# Shaping a minibinder interface on arsenate reductase

The starting design is a helical minibinder of 94 residues that rests against helices and adjoining loops of its target, arsenate reductase from Pseudomonadota. All structures and binding effects described here are computed predictions, not experimental measurements.

Target sequence: MNTVIYGIPNCDSVKKARSWFESQDLSYTFIDFRKTAPSPLQVGNWIAAVGEKVLLNKRSTTWKNLSDDDRLKAEKGNALALLVAHPTLIKRPVLEHEGATTVGFNATDYATKFGR

Starting binder sequence: SRKLYEELKGQSDEELKEVLRRMYAFIFGVEPKKISDEKLKLLVKILKSSDGDELIEKLQKGENDVMAGKLTPEEAEEEFEKFVKEAKKRVKSQ

Folding the sequences together gives this model.
């Protein structure tokens, strides 16, 4: 398993990431959060890798529609169950490559990671 | 898995039951509501024991084997339950 990009296909950052890979002639697998929810173990591993604060997308419509109680629980470090239940709360893209995880697209960071 | 174990170890028992319910249901293809509270309490106890890191490793192995098509969800659950059975003996003796 080499390179996987997770996200929502029409998100600008996801489009940029996929276009960058294609421009570099690099292979990747794309997984749509809405069609294939990430497993609880995957979300837990992502939290361990980058932290809840980095992973949580508070700009999403899903976040805005949460109850005040759910938002408070997530902000107090109880985000795993919430992120598993609502994958659209996860910042995108999530990149997995050779056991490493990053979140968001940055062309310079991607170039460094892939030796370009 | 060690880093995930460290993240989970600091959670309350009720939070851990919810996380383990979702992990178990997802990996083994069972309805979350059908997982008994007694099973979840046992899994939390094992997680907080000296076998806790291994519990996470066994869950990860089960998921990997199912996703790779090496085992059916039922076969993966059987293998996981072998570990649970042995770990149960150790936590009961503490």

Helix 2 of the binder supplies most of the interface. Its Glu15 hydrogen-bonds to target Asn78, its Val19 and Arg22 lie against target Leu80 and Ala81, and its Met23, Phe26 and Ile27 cover the target stretch from Ser39 to Leu41. From helix 1, Leu4 and Glu7 meet target Gly44 and Ala48. From helix 4, Gln60 and Glu63 hydrogen-bond to target Asn45 and Ser39. Each mutant is built on, and compared with, the best design so far, termed the parent.

## The target's Asn78 loop and its surroundings

The mutations E7A+E15N replace the glutamates that touch target Ala48 and Asn78. They leave the design a much stronger predicted binder, and this mutant becomes the parent. Ala7 only grazes Ala48, Asn15 rests on Asn78 without the hydrogen bond, and binder Glu18 now reaches target Ala81. Removing two carboxylates may lower the cost of shedding water on binding, although neither mutation can be credited alone.

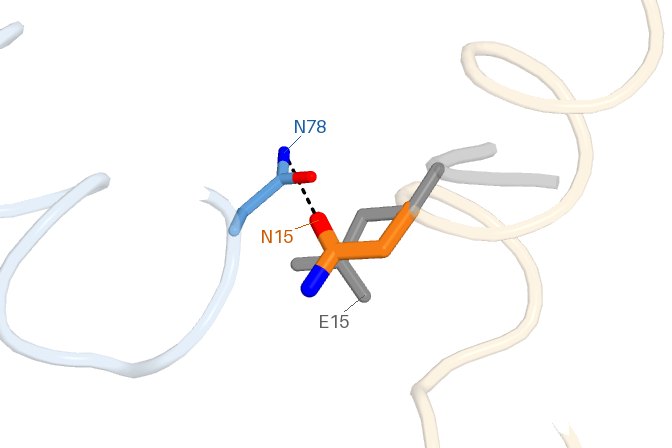
E15N beside target Asn78, with the old side chain in gray, the new one in orange and the target in blue. Here and below, any dashes link polar atoms that lie close in one sampled model; the text counts only contacts that most of the models share.

N15Y+Q60W puts aromatic rings where binder amides meet target Asn78 and Asn45. The computed verdict is strongly detrimental, and the parent stands. No reliable bound arrangement emerges. The rings may be too bulky for these polar sites, and tryptophan may be unable to reproduce the glutamine's hydrogen bond.

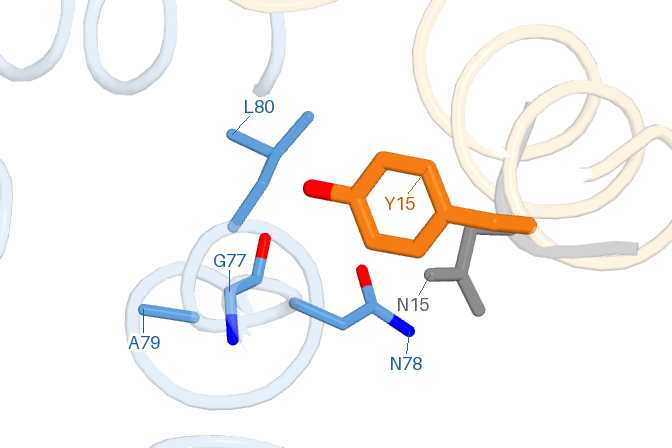
N15Y, overlaid on the parent's pose, with target Gly77, Asn78, Ala79 and Leu80.

N15S+R22V+M23Y alters three helix 2 contacts: Asn15 with target Asn78, Arg22 with target Pro40 and Ala81, and Met23 with target Pro40 and Leu41. According to the prediction, this mutant binds far worse than the parent. Its placement is uncertain, so contacts cannot identify the cause. A rigid tyrosine may fit poorly where flexible methionine lay, and valine is generally unfavorable in helices.

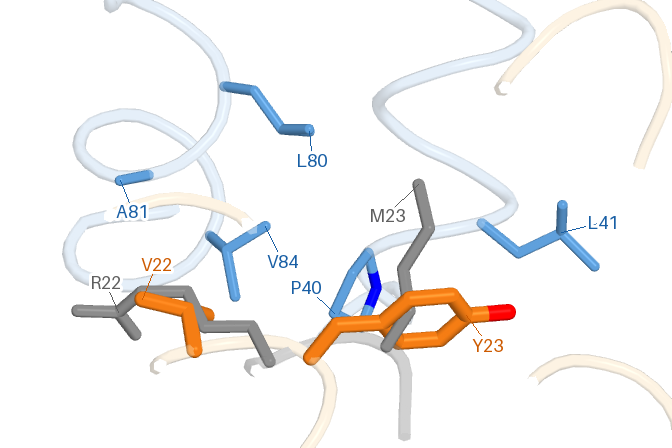
R22V+M23Y among target Pro40, Leu41, Leu80, Ala81 and Val84.

## Helix 2 and its flanks around target Pro40 and Ala81

N15E+E18I+F26Y changes the residues lying on target Asn78, Ala81 and the Ser39–Pro40 pair, respectively. With these mutations, the binder is expected to grip less well. Glu15 and Tyr26 keep their predecessors' partners, while Ile18 scarcely reaches Ala81. Restoring a charge at position 15 may contribute, consistent with the earlier gain when it was removed.

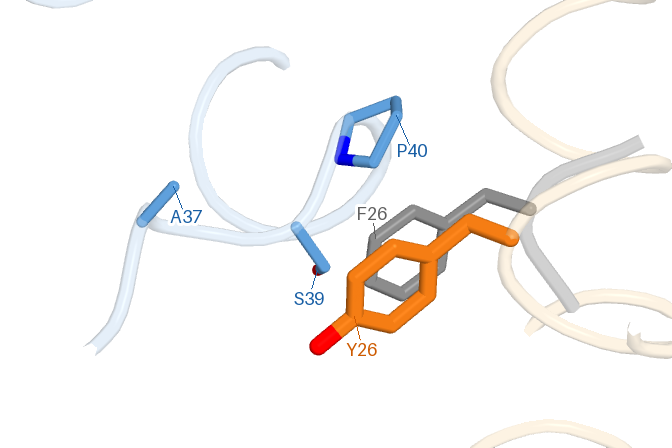
F26Y next to target Ala37, Ser39 and Pro40.

R22K+F26N exchanges the arginine on target Pro40 and Ala81 and the ring on target Ser39 and Pro40. The pair leaves predicted binding about the same and is not carried forward. Lys22 keeps both partners, Asn26 keeps only Pro40, and binder Glu18 leaves Ala81. Neither the ring nor that Glu18 contact appears essential here.

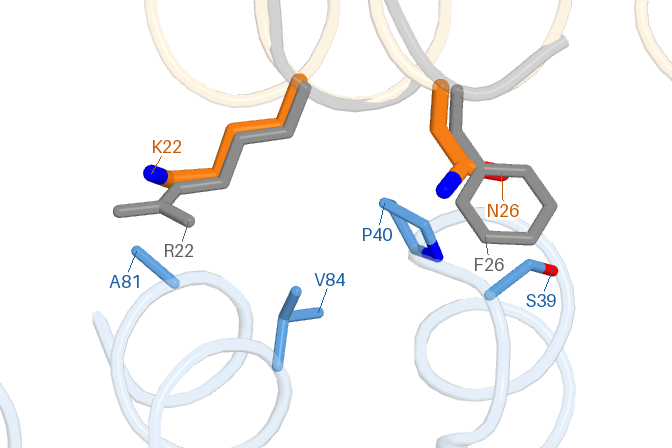
R22K+F26N with target Ser39, Pro40, Ala81 and Val84.

E18I+Q60K replaces the glutamate on target Ala81 and the glutamine bonded to target Asn45. The prediction judges the pair highly detrimental and yields no trustworthy complex. Lysine can donate hydrogen bonds but, unlike glutamine, cannot accept them when charged, so it may suit Asn45 poorly. Ile18, already present in a weaker mutant, may share the blame.

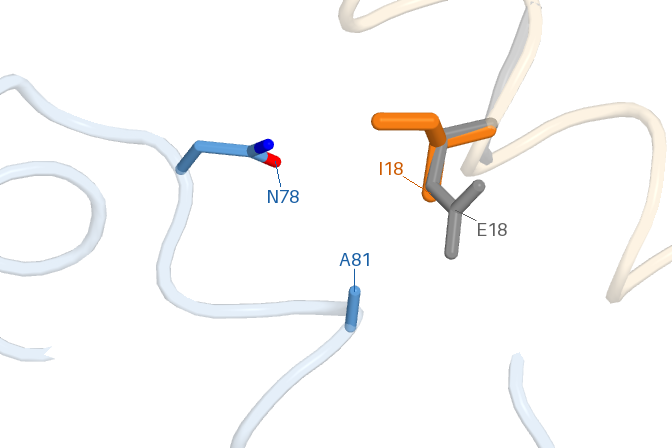
E18I, superimposed on the parent's pose, near target Asn78 and Ala81.

V19I+F26S enlarges the side chain on target Leu80 and shrinks the one on target Ser39 and Pro40. By the prediction, the mutant binds much as the parent does, and the parent is retained. Ile19 stays on Leu80, and Ser26 touches Pro40 alone. Position 26 again seems to tolerate a small polar residue, unless the two effects cancel.

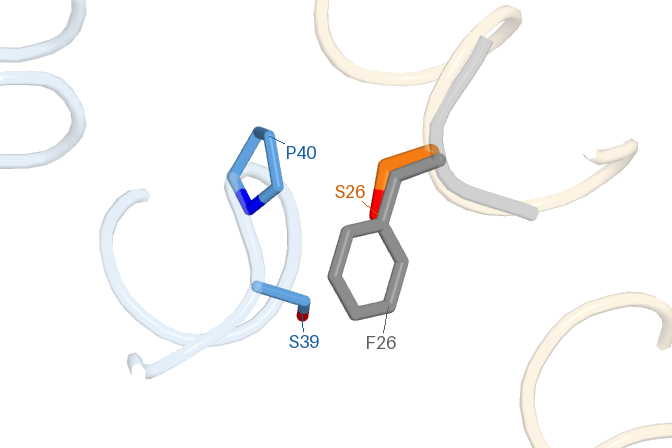
F26S beside target Ser39 and Pro40.

L4Q+R22Y alters the leucine on target Gly44 and the arginine on target Pro40 and Ala81. With this pair, the modelled grip is far weaker. The binder adopts another pose, in which Gln4 bonds to target Ser39 and touches Leu41, while Tyr22 meets target Ile47 and Leu80 and bonds to Glu52. Losing the nonpolar cover over Gly44, or crowding position 22, may disfavor the original arrangement. New hydrogen bonds do not by themselves signal improvement.

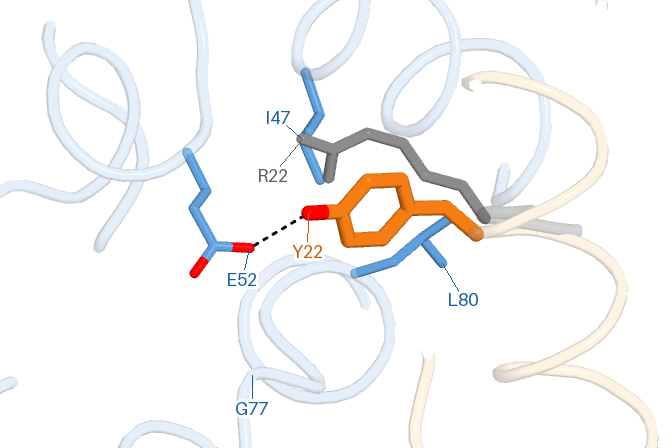
R22Y with target Ile47, Glu52, Gly77 and Leu80, the parent overlaid on the mutant's pose.

I27V+E63V shortens two residues that touch target Leu41, of which Glu63 also bonds to target Ser39. The change leaves a much weaker binder in the prediction. The pose again shifts, with Val27 hardly reaching Leu41 and Val63 lying against target Pro40 and Leu41. Valine's side chain cannot bond to Ser39, so a contact that helps orient the binder may have been lost.

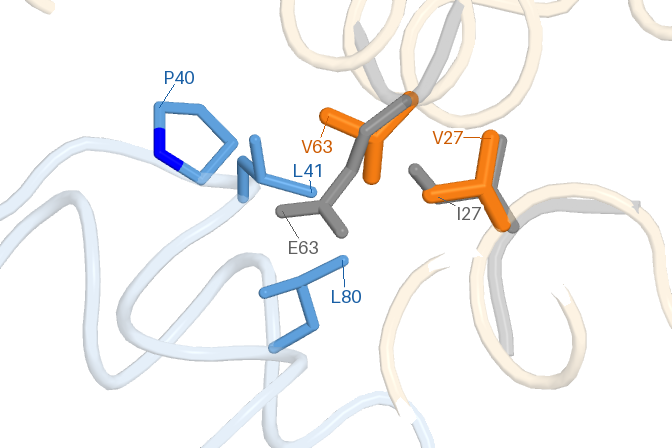
I27V+E63V with target Pro40, Leu41 and Leu80, the parent superimposed on the mutant's pose.

V19I+R22L changes the valine on target Leu80 and the arginine on target Pro40 and Ala81. The computed verdict is beneficial, and both mutations pass into the new parent. Ile19 now touches target Asn78 as well as Leu80, Leu22 keeps the arginine's partners, and binder Gln11 bonds to the backbone of target Gly77. Leucine plausibly suits this nonpolar patch by covering it without a charge. Since V19I brought no net gain alongside F26S, Leu22 may matter more, but it is not tested alone.

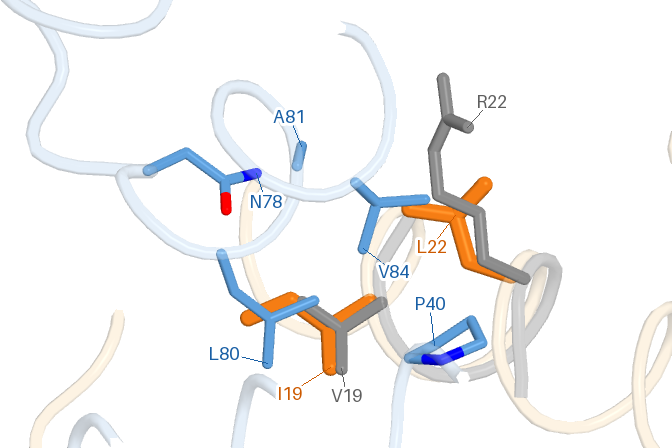
V19I+R22L among target Pro40, Asn78, Leu80, Ala81 and Val84.

## Polar contacts with the target's loops

Q11F+M67Q replaces the loop glutamine bonded to target Gly77 and a helix 4 methionine with no lasting target contact. According to the prediction, the mutant binds worse than the parent. Phe11 merely brushes Gly77, Gln67 makes no lasting contact either, and binder Ile19 loses target Asn78. The missing hydrogen bond and looser packing may explain this, though an effect of Gln67 on the binder's fold is possible.

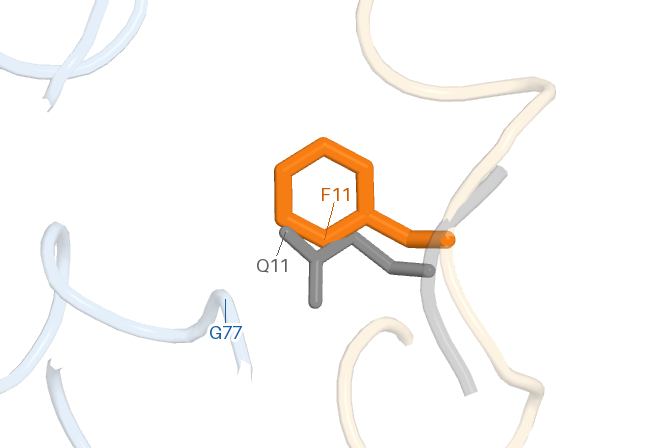
Q11F beside target Gly77.

In the parent, Asn15 touches target Asn78 and bonds to the backbone of target Lys76, while Glu63 engages target Ser39 and Leu41. With N15E+E63S, the binder is predicted to hold the target far less well. No dependable pose is found. Glutamate cannot donate a hydrogen bond to a backbone carbonyl as asparagine can, and serine may be too short to reach Ser39.

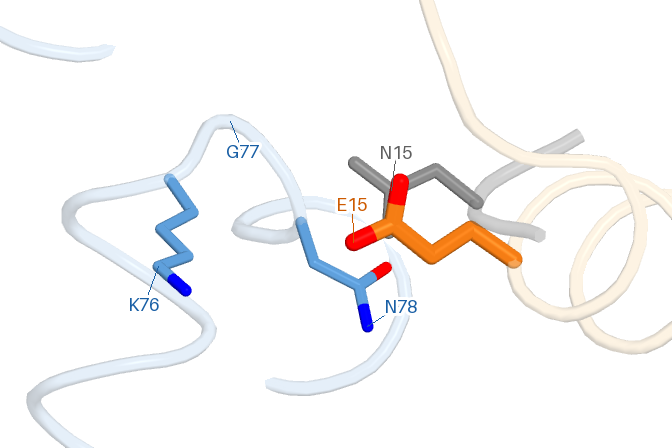
N15E alongside target Lys76, Gly77 and Asn78.

## Helix 1 and the middle of helix 2

L4K+E18L+I27V changes Leu4 on target Gly44, Ile27 on target Leu41, and Glu18, which now bonds to target Asn78 besides touching Ala81. These mutations leave predicted binding far weaker, and the binder cannot be placed with confidence. A charge over Gly44, a lost hydrogen bond and reduced cover of Leu41 could each contribute.

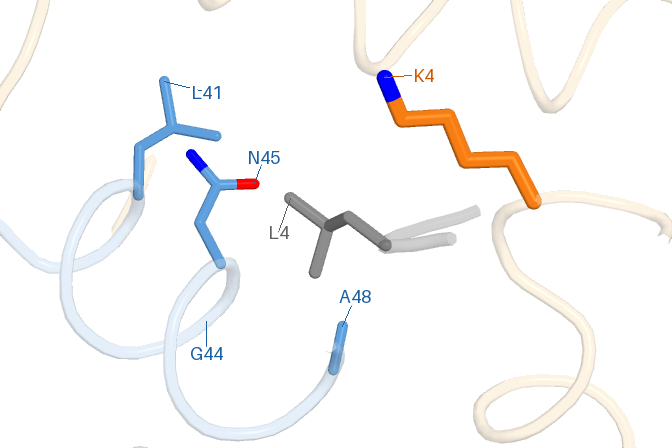
L4K, overlaid on the parent's pose, with target Leu41, Gly44, Asn45 and Ala48.

A7Y+F26H+K45R replaces the alanine on target Ala48, the phenylalanine on target Ser39 and Pro40, and a lysine in binder helix 3 without a steady target partner. The combination is computed to be beneficial and becomes the parent. Tyr7 lies against target Ile47 and Glu52 and hydrogen-bonds to the latter, His26 keeps both contacts, and Arg45 gains none. Binder Glu18 acquires a salt bridge to target Lys73, while the bond from binder Gln11 to target Gly77 disappears, suggesting that it is dispensable. Tyrosine, offering both a packing surface and a hydroxyl, is a plausible but unisolated source of the gain.

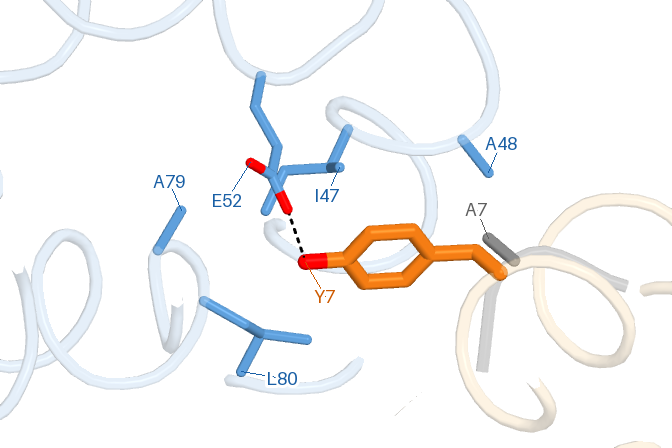
A7Y among target Ile47, Ala48, Glu52, Ala79 and Leu80.

L4K+E18M exchanges the leucine on target Gly44 and the glutamate engaging target Lys73, Asn78 and Ala81. The prediction has this mutant binding far worse than the parent. Lys4 only skims target Asn45 and Ala48, and Met18 only skims Asn78. Binder Tyr7 trades target Glu52 for Ala48, binder Ile19 loses Asn78, and binder Gln60 picks up target Leu41. Losing both the nonpolar contact at Gly44 and the glutamate's polar bonds seems to unsettle the neighboring interface.

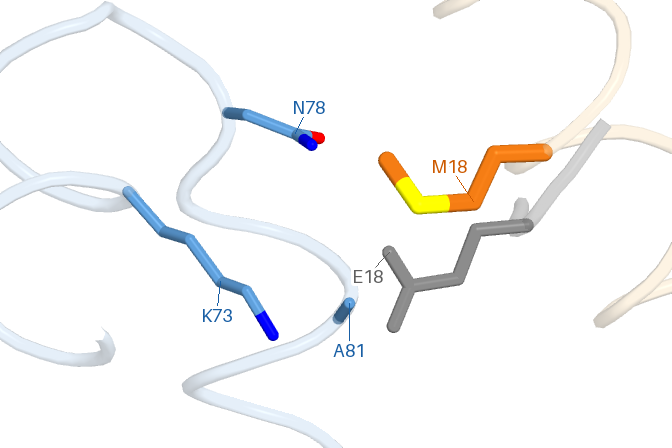
E18M with target Lys73, Asn78 and Ala81.

E18L+I19F replaces the same glutamate together with the isoleucine on target Asn78 and Leu80. With these mutations, the expected grip is much poorer. Leu18 retains only target Ala81, while Phe19 spreads across target Pro40, Leu41 and Leu80. Binder Gln60 gains Leu41, but Asn15 loses its bond to target Lys76 and Leu22 leaves target Val84. The ring may displace helix 2, compounding the loss of the salt bridge.

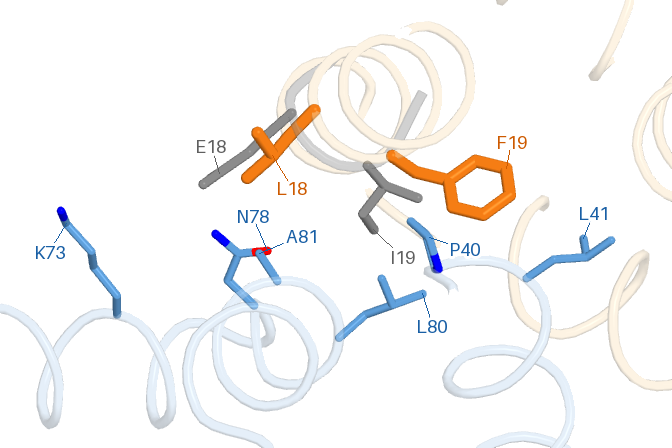
E18L+I19F among target Pro40, Leu41, Lys73, Asn78, Leu80 and Ala81.

## The interface as a whole

The best design carries E7Y+E15N+V19I+R22L+F26H+K45R relative to the start and is predicted to bind far better. Its confidently modelled interface also includes a salt bridge from binder Glu14 to target Lys76.

Final binder sequence: SRKLYEYLKGQSDENLKEILRLMYAHIFGVEPKKISDEKLKLLVRILKSSDGDELIEKLQKGENDVMAGKLTPEEAEEEFEKFVKEAKKRVKSQ

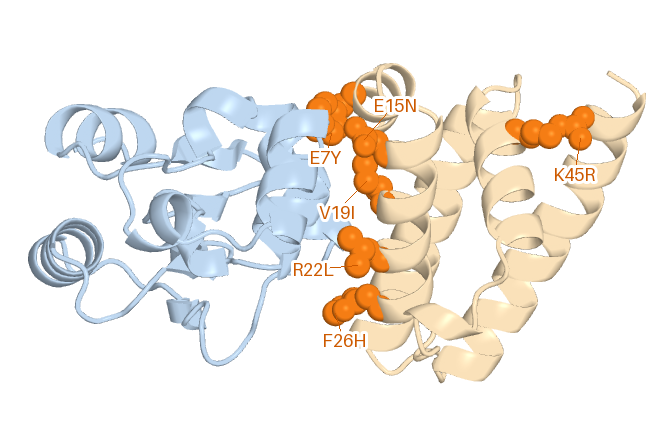
The final complex, with the target in pale blue, the binder in pale orange and side chains that differ from the start as orange spheres.

The predictions favor a nonpolar center of moderately sized side chains: binder Ile19, Leu22, Met23 and Ile27 over target Pro40, Leu41, Leu80, Ala81 and Val84, with binder Leu4 over target Gly44. Around it they favor matched polar partners, pairing binder Tyr7 with target Glu52, Asn15 with the target's Lys76 backbone, Glu18 with target Lys73 and Asn78, Gln60 with target Asn45, and Glu63 with target Ser39. Binder position 26 appears permissive.

Because every mutant combines mutations, advice on single positions remains an inference. On the binder, the predictions argue against polar or charged residues at position 4, glutamate at 15, nonpolar residues at 18, aromatic rings at 15, 19, 22 or 23, shortening Ile27, and giving up the hydrogen bonds of Gln60 or Glu63.